Engineer: A tryptophan on a loop stands out at this site, on a TIR domain-containing protein from oysters (Ostreidae).

The target sequence: MDNQINQYDAYVIAGDTEEDKLFLETMKSNLESSAFNLRLYIKSRDGPGDFDHQKESEIIMNSCEKIIVVLSRDFTQNEQCMYLLRVAISKSPGFHLRHIIPIHREECLAPSCIRFLTANDYTKEDIRTWFWPRVAACFKKNVINIRTAKKNLPAVVCLPDIIVDSFSSEKQQEWRNN

The starting minibinder: GLISEEELLRELRRYAREQVEDYDDPYEAFQRFANKMDELYRKLKAAGGSPEEMQKFKQEMLQLFMEFMQELQKRQQ

In silico complex, binder last:
């Protein structure tokens, strides 16, 4: 029963600086919105008042699909963050770490144990338009049901190879004008 | 010019078609798609795209990204 459905889509590992708190508000407003409808575990909001290593570890191991890691220049100096990251790495045997979603909220070097992962760079303002869709795409939950009406079926149909030949530039132009 | 919004969108659509045919992991495919959008956005910006053109281009690429994600998620089910 407990293994059938995760209570949360993501456990969020983040520090406690004011910059971390501001970023978490932005993350909540995007990922928990009706656009993506994700369920995030955020320790300051959802956890106990005092940090409890065992309880947080159990949530990471048993109650979350993915682990979002909010990286900053201070991340590796935060003992709780590094502990939680090590728990998150241990969650999946092997070397794939597909359950870990690194996010750079500022320019910084990721911890060496996850540096090889493709990270999501929030500092690139010019491409931020698809930042949250990119993060949401990491989840198997149906994260793309926002504002997708049946009227958009022709556009979706035009992506698969078997129907690409029917896709016309006039339909692409209509999309651009929206 | 040789670098236009239309040419870059055509490149992105071709990329999407290749990924739909030949992906092992849809979530990695989503990340590669987003990285491709990063690349194409920067190409158009470097080619002198106006703010209005860049905004329009972003909207078009985001639409394709959402469609790509929906298609791959449907195929998983």
């Amino acid at each position: 029963m407990d293994n059938q459905i995760n209570q949360y889509d993501a456990y969020v590992i983040a520090g406690d600086t004011e910059e971390d708190k501001l970023f978490l508000e932005t993350m909540k407003s995007n990922l928990e919105s009706s656009a993506f409808n994700l369920r995030l575990y955020i320790k300051s909001r959802d956890g106990p008042g005092d940090f409890d290593h065992q309880k947080e570890s159990e949530i990471i191991m048993n109650s979350c699909e993915k682990i979002i890691v909010v990286l900053s220049r201070d991340f590796t100096q935060n003992e709780q963050c590094m502990y939680l990251l090590r728990v998150a790495i241990s969650k999946s045997p092997g070397f794939h770490l597909r359950h870990i979603i690194p996010i750079h909220r500022e320019e910084c070097l990721a911890p060496s144990c996850i540096r090889f992962l493709t990270a999501n760079d929030y500092t690139k303002e010019d491409i931020r338009t698809w930042f949250w869709p990119r993060v949401a795409a990491c989840f198997k939950k149906n994260v793309i049901n926002i504002r997708t009406a049946k009227k958009n079926l022709p556009a979706v149909v035009c992506l698969p190879d078997i129907i690409v030949d029917s896709f016309s530039s006039e339909k692409q132009q209509e999309w651009r004008n929206n | 010019g040789l670098i236009s919004e239309e040419e870059l969108l055509r490149e992105l659509r071709r990329y999407a078609r290749e990924q739909v045919e030949d992906y092992d992991d849809p979530y990695e495919a989503f990340q590669r798609f987003a990285n491709k959008m990063d690349e194409l956005y920067r190409k158009l910006k470097a080619a002198g795209g106006s703010p209005e053109e860049m905004q329009k281009f972003k909207q078009e690429m985001l639409q394709l990204f959402m469609e790509f994600m929906q298609e791959l998620q449907k195929r998983q089910q």

How do they meet?

Analyst: Every structure and binding verdict here comes from prediction, not measurement. That tryptophan, target W130, lies against binder M37 and Y41 on helix 2 and K58, M61 and L62 on helix 3. Binder D38 hydrogen-bonds to it and forms a salt bridge with target R134.

Engineer: Categorise the first round, binder substitutions E6->K and L62->F: affinity-enhancing, reducing or neutral?

Analyst: Predicted to be strongly affinity-reducing, with no reliable placement on the target. E6, on helix 1, has no lasting contact, while L62 rests against target W130 and P133. Phenylalanine may crowd them, though neither substitution is tested alone.

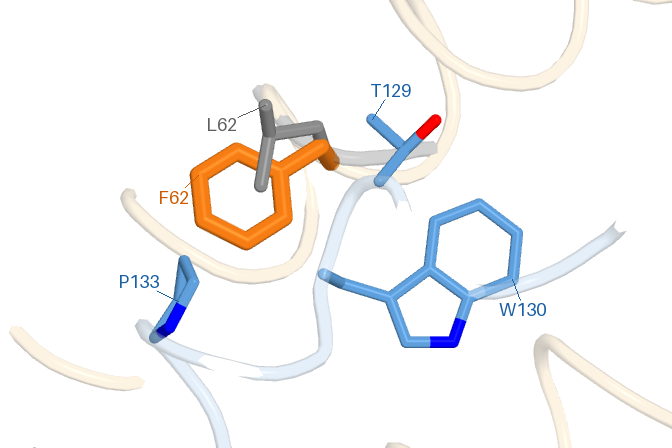
L62->F, with the old side chain gray, the new one orange, and target T129, W130 and P133 blue. In every panel, a dashed line is a polar contact in that particular model; a bond that most other predictions lack is treated as absent in the text.

Engineer: Should A34->L go into affinity maturation?

Analyst: No; it is predicted to undermine binding. A34, on helix 2, sits against target R134 and hydrogen-bonds to it through its own backbone. The leucine variant finds no convincing fit, suggesting little spare room there.

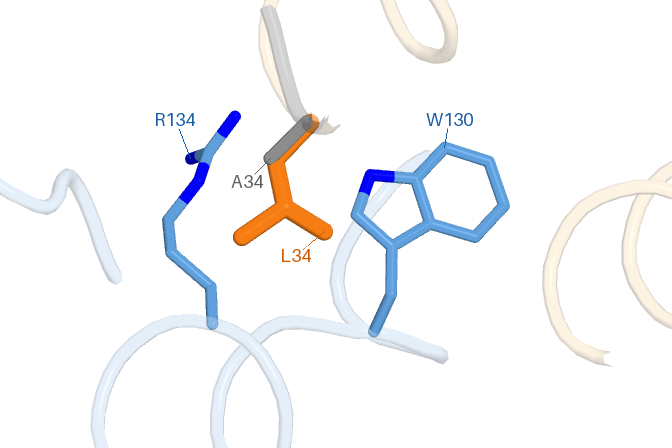
A34->L beside target W130 and R134.

Engineer: Is E67->Q with Q70->A an upgrade over the starting design?

Analyst: Yes, a predicted upgrade, and both carry forward. On helix 3, Q67 keeps glutamate's contact with target L159 and adds I162, while A70 gives up a faint touch on target I144. The binder shifts, and its N35 loses a hydrogen bond to target R134. Removing a charge near hydrophobic residues may help, but either substitution could be responsible.

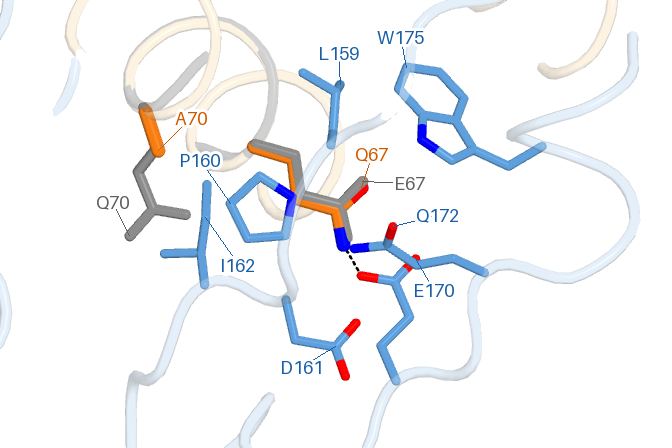
E67->Q and Q70->A, with target residues including L159 and I162.

Engineer: Describe the binding consequence of M37->K with Q63->M.

Analyst: Decline, and a large predicted one, with no dependable binding mode. M37 lies against target W130, whereas Q63, on helix 3, has no stable partner. Burying lysine's charge beside the tryptophan is a plausible cause, but it isn't isolated.

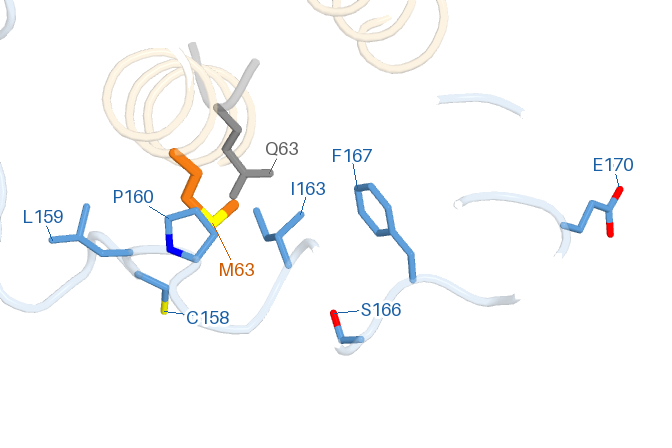
Q63->M, with target residues including L159, P160 and I163.

Engineer: Could R42->Y weaken the interaction?

Analyst: Unlikely; it is expected to strengthen it, and joins the best design so far. R42, on helix 2, starts out salt-bridged to target D126 but by now only grazes D126 and I127. Tyrosine settles against both, probably because its ring offers a broader surface. As the binder moves, M66 trades target F36 for V157, and Q67 leaves target I162.

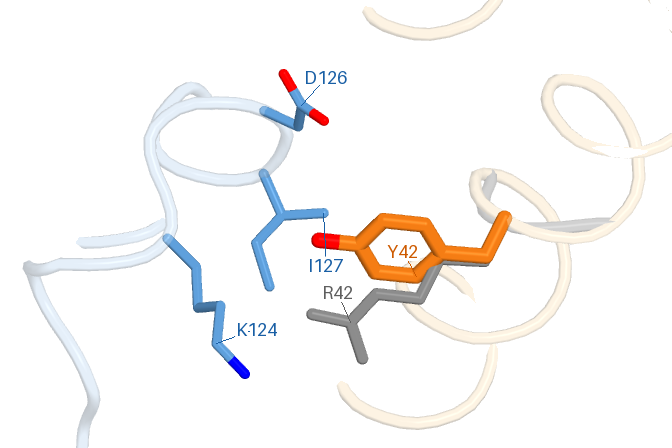
R42->Y beside target K124, D126 and I127.

Engineer: How would you categorise A16->F with A34->Q?

Analyst: Sharply affinity-reducing in the prediction, with no trustworthy fit. A16, on helix 1, has no regular contact, but A34 is tucked against target R134. Glutamine, like leucine, may be too large there, although A16->F could contribute.

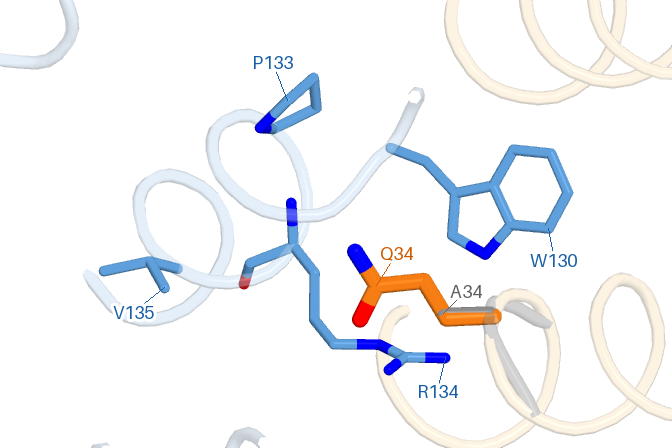
A34->Q with target W130, P133, R134 and V135.

Engineer: Should Y42->R and R75->L be taken forward?

Analyst: No; they lower predicted binding. Tyrosine's packing against target D126 and I127 dwindles to arginine brushing I127, while position 75, on helix 3, engages nothing either way. Binder M66 returns from target V157 to F36. The result fits the earlier preference for tyrosine.

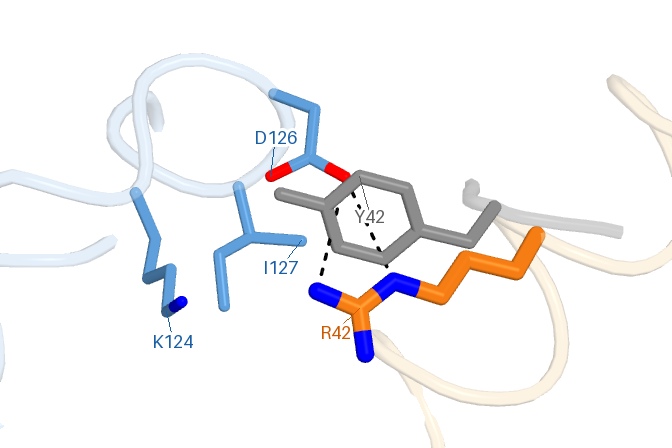
Y42->R beside target K124, D126 and I127.

Engineer: Is D38->Q with Q63->L an upgrade over the best design so far?

Analyst: No, a steep predicted downgrade. Q38 still touches target I127 but loses the hydrogen bond to W130 and the salt bridge with R134. L63 drops glancing contacts with target P160 and I162. Binder Q31 and N35 gain hydrogen bonds to R134 as A34 loses its own. These apparently cannot replace aspartate's charge, though Q63->L may share the blame.

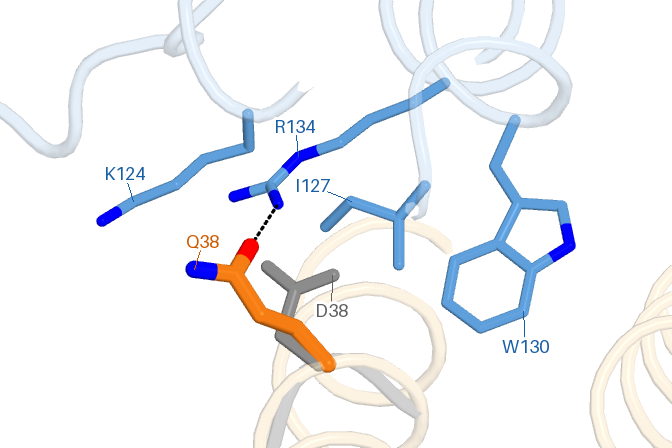
D38->Q with target I127, W130 and R134.

Engineer: A verdict on K45->A with L64->I?

Analyst: Decline, computed to be large. K45, on helix 2, forms a salt bridge with target D126 that alanine cannot make. Position 64, on helix 3, has no consistent contact before or after. The lost charge pair is the likelier explanation, though unproven.

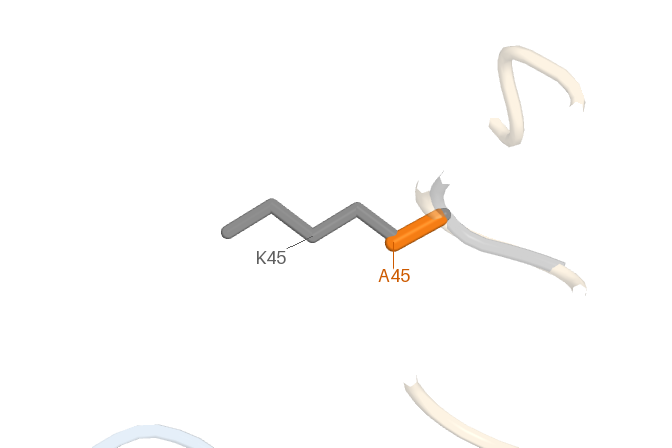
K45->A, with no target residue close enough to be drawn.

Engineer: Could D38->E with M66->Q weaken binding?

Analyst: Yes, the prediction is far weaker binding and no credible placement. Glutamate keeps the charge but may be too long for aspartate's bonds to target W130 and R134. Glutamine puts a polar group where M66, on helix 3, meets hydrophobic target P133 and V157. Either could do the damage.

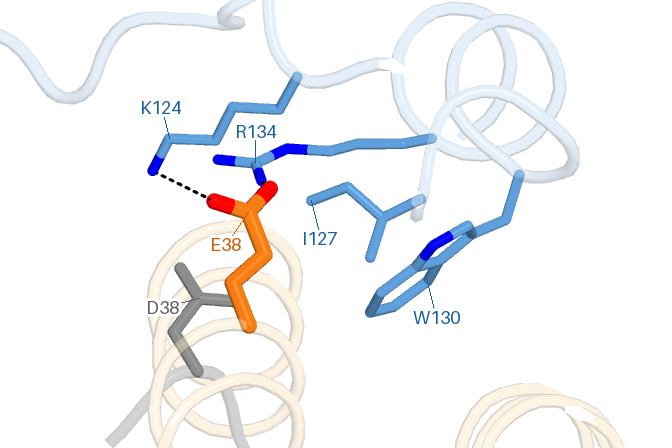
D38->E with target I127, W130 and R134.

Engineer: Which category fits K58->R?

Analyst: Affinity-neutral as modelled, so lysine stays. K58, on helix 3, lies along target W130 and hydrogen-bonds to the backbone of D126. Arginine keeps W130 and exchanges that bond for contact with target T129. Either long, positive side chain seems to serve.

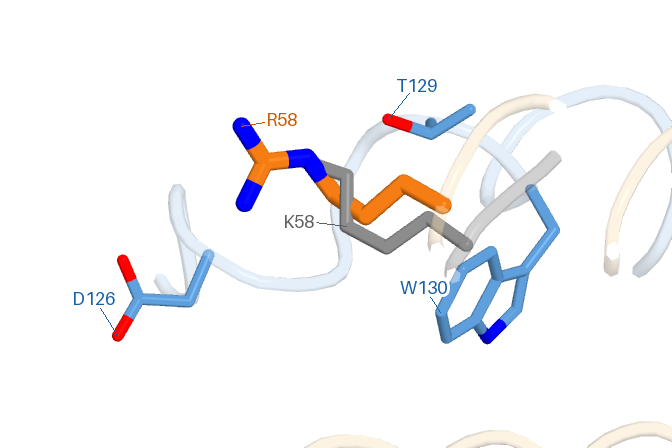
K58->R beside target D126, T129 and W130.

Engineer: Should Y41->I with F68->V go into maturation?

Analyst: No; together they badly undermine predicted binding. Y41 reaches target D126, I127 and W130, but isoleucine keeps only W130. Binder Y27 also leaves target F139, and Q31 loses its hydrogen bond to the backbone of target R134. Neither residue at 68, on helix 3, holds a target contact, so any effect there may come through the binder's own packing.

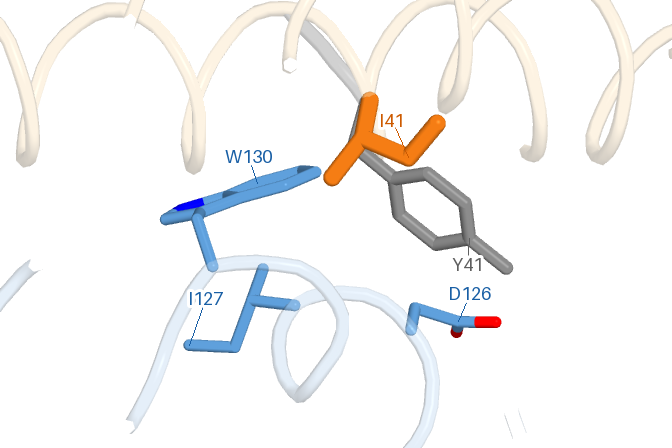
Y41->I beside target D126, I127 and W130.

Engineer: Is M69->L an upgrade?

Analyst: No, a major predicted downgrade. M69, on helix 3, rests on target A137; leucine meets I146 instead. The binder shifts, losing Q31's hydrogen bond and F65's contact with target R134. Branched leucine probably cannot fit as flexible methionine does.

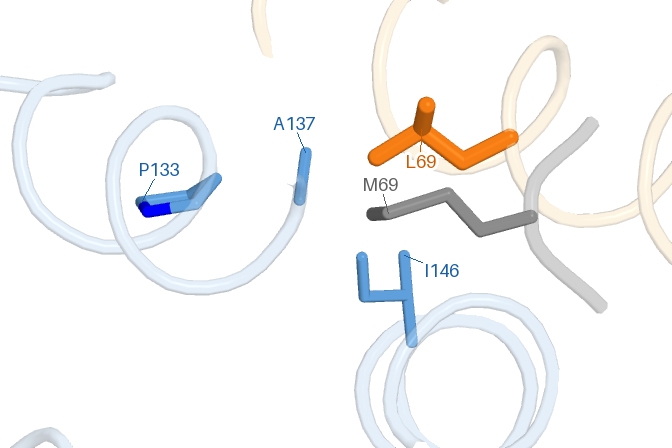
M69->L with target P133, A137 and I146.

Engineer: What is the binding consequence of R13->T?

Analyst: None, by prediction, so it isn't kept. R13, on helix 1, has no settled partner, while threonine touches target P160. Binder M66 and M69 also pick up target I144, yet the new contacts bring no evident benefit.

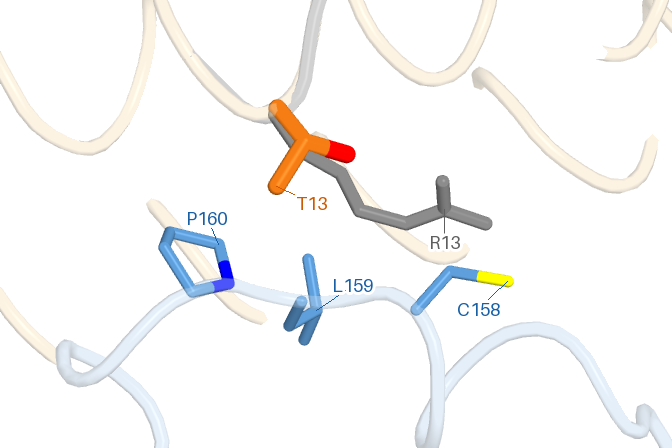
R13->T near target C158, L159 and P160.

Engineer: Could D24->E with Y41->I weaken the interaction?

Analyst: Unlikely; the pair is predicted to strengthen it, and both are kept. Loop position 24 makes no persistent contact either way. I41 again retains only target W130, but binder K45 now leans on target D126, and K58 lies against D126 and T129, losing its hydrogen bond. Since Y41->I also appears in the losing round with F68->V, the accompanying substitution evidently matters. The contacts don't explain how.

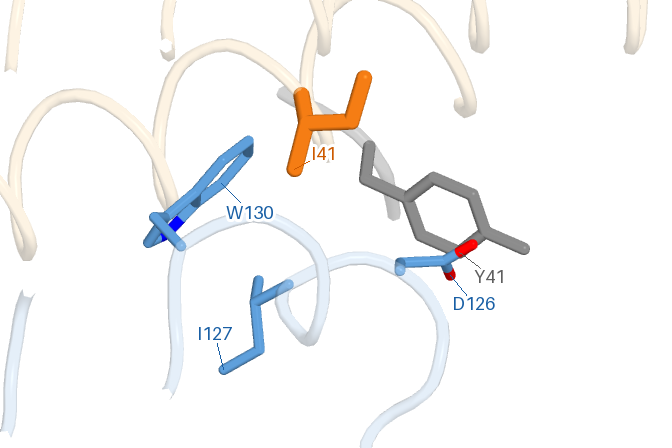
Y41->I with target D126, I127 and W130.

Engineer: Which design comes out best overall?

Analyst: That one, carrying D24->E, Y41->I, R42->Y, E67->Q and Q70->A. It has a confidently modelled interface and is predicted to bind far better than the start.

Its sequence: GLISEEELLRELRRYAREQVEDYEDPYEAFQRFANKMDELIYKLKAAGGSPEEMQKFKQEMLQLFMQFMAELQKRQQ

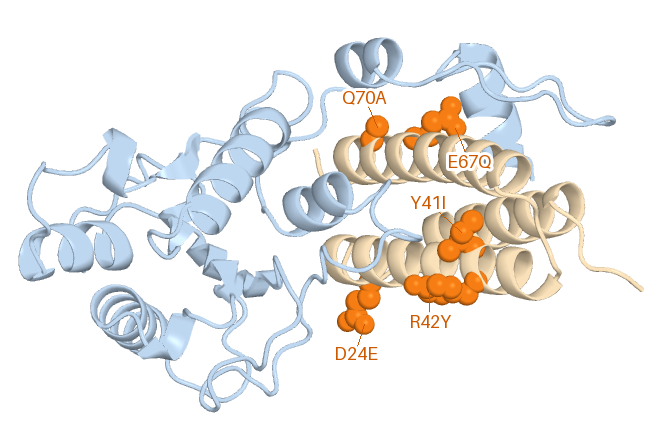
The final complex, with the target pale blue, the binder pale orange and side chains that differ from the start as orange spheres.

Engineer: What does this target want from a binder?

Analyst: The predictions favor hydrophobic side chains around target W130, supplied by binder M37, I41, M61, L62 and F65, with lysine or arginine at 58. At target R134, they favor a small alanine at binder position 34 and aspartate at 38, which also bonds to W130. Beside target D126 and I127, they prefer tyrosine to arginine at binder position 42, and probably a positive charge at 45. At 69, they prefer methionine to leucine.

They argue most directly against enlarging binder A34 or putting leucine at 69. On the weaker evidence of paired substitutions, they also discourage a charge at 37, neutralising or lengthening D38, an aromatic ring at 62, a polar residue at 66, and shrinking F68.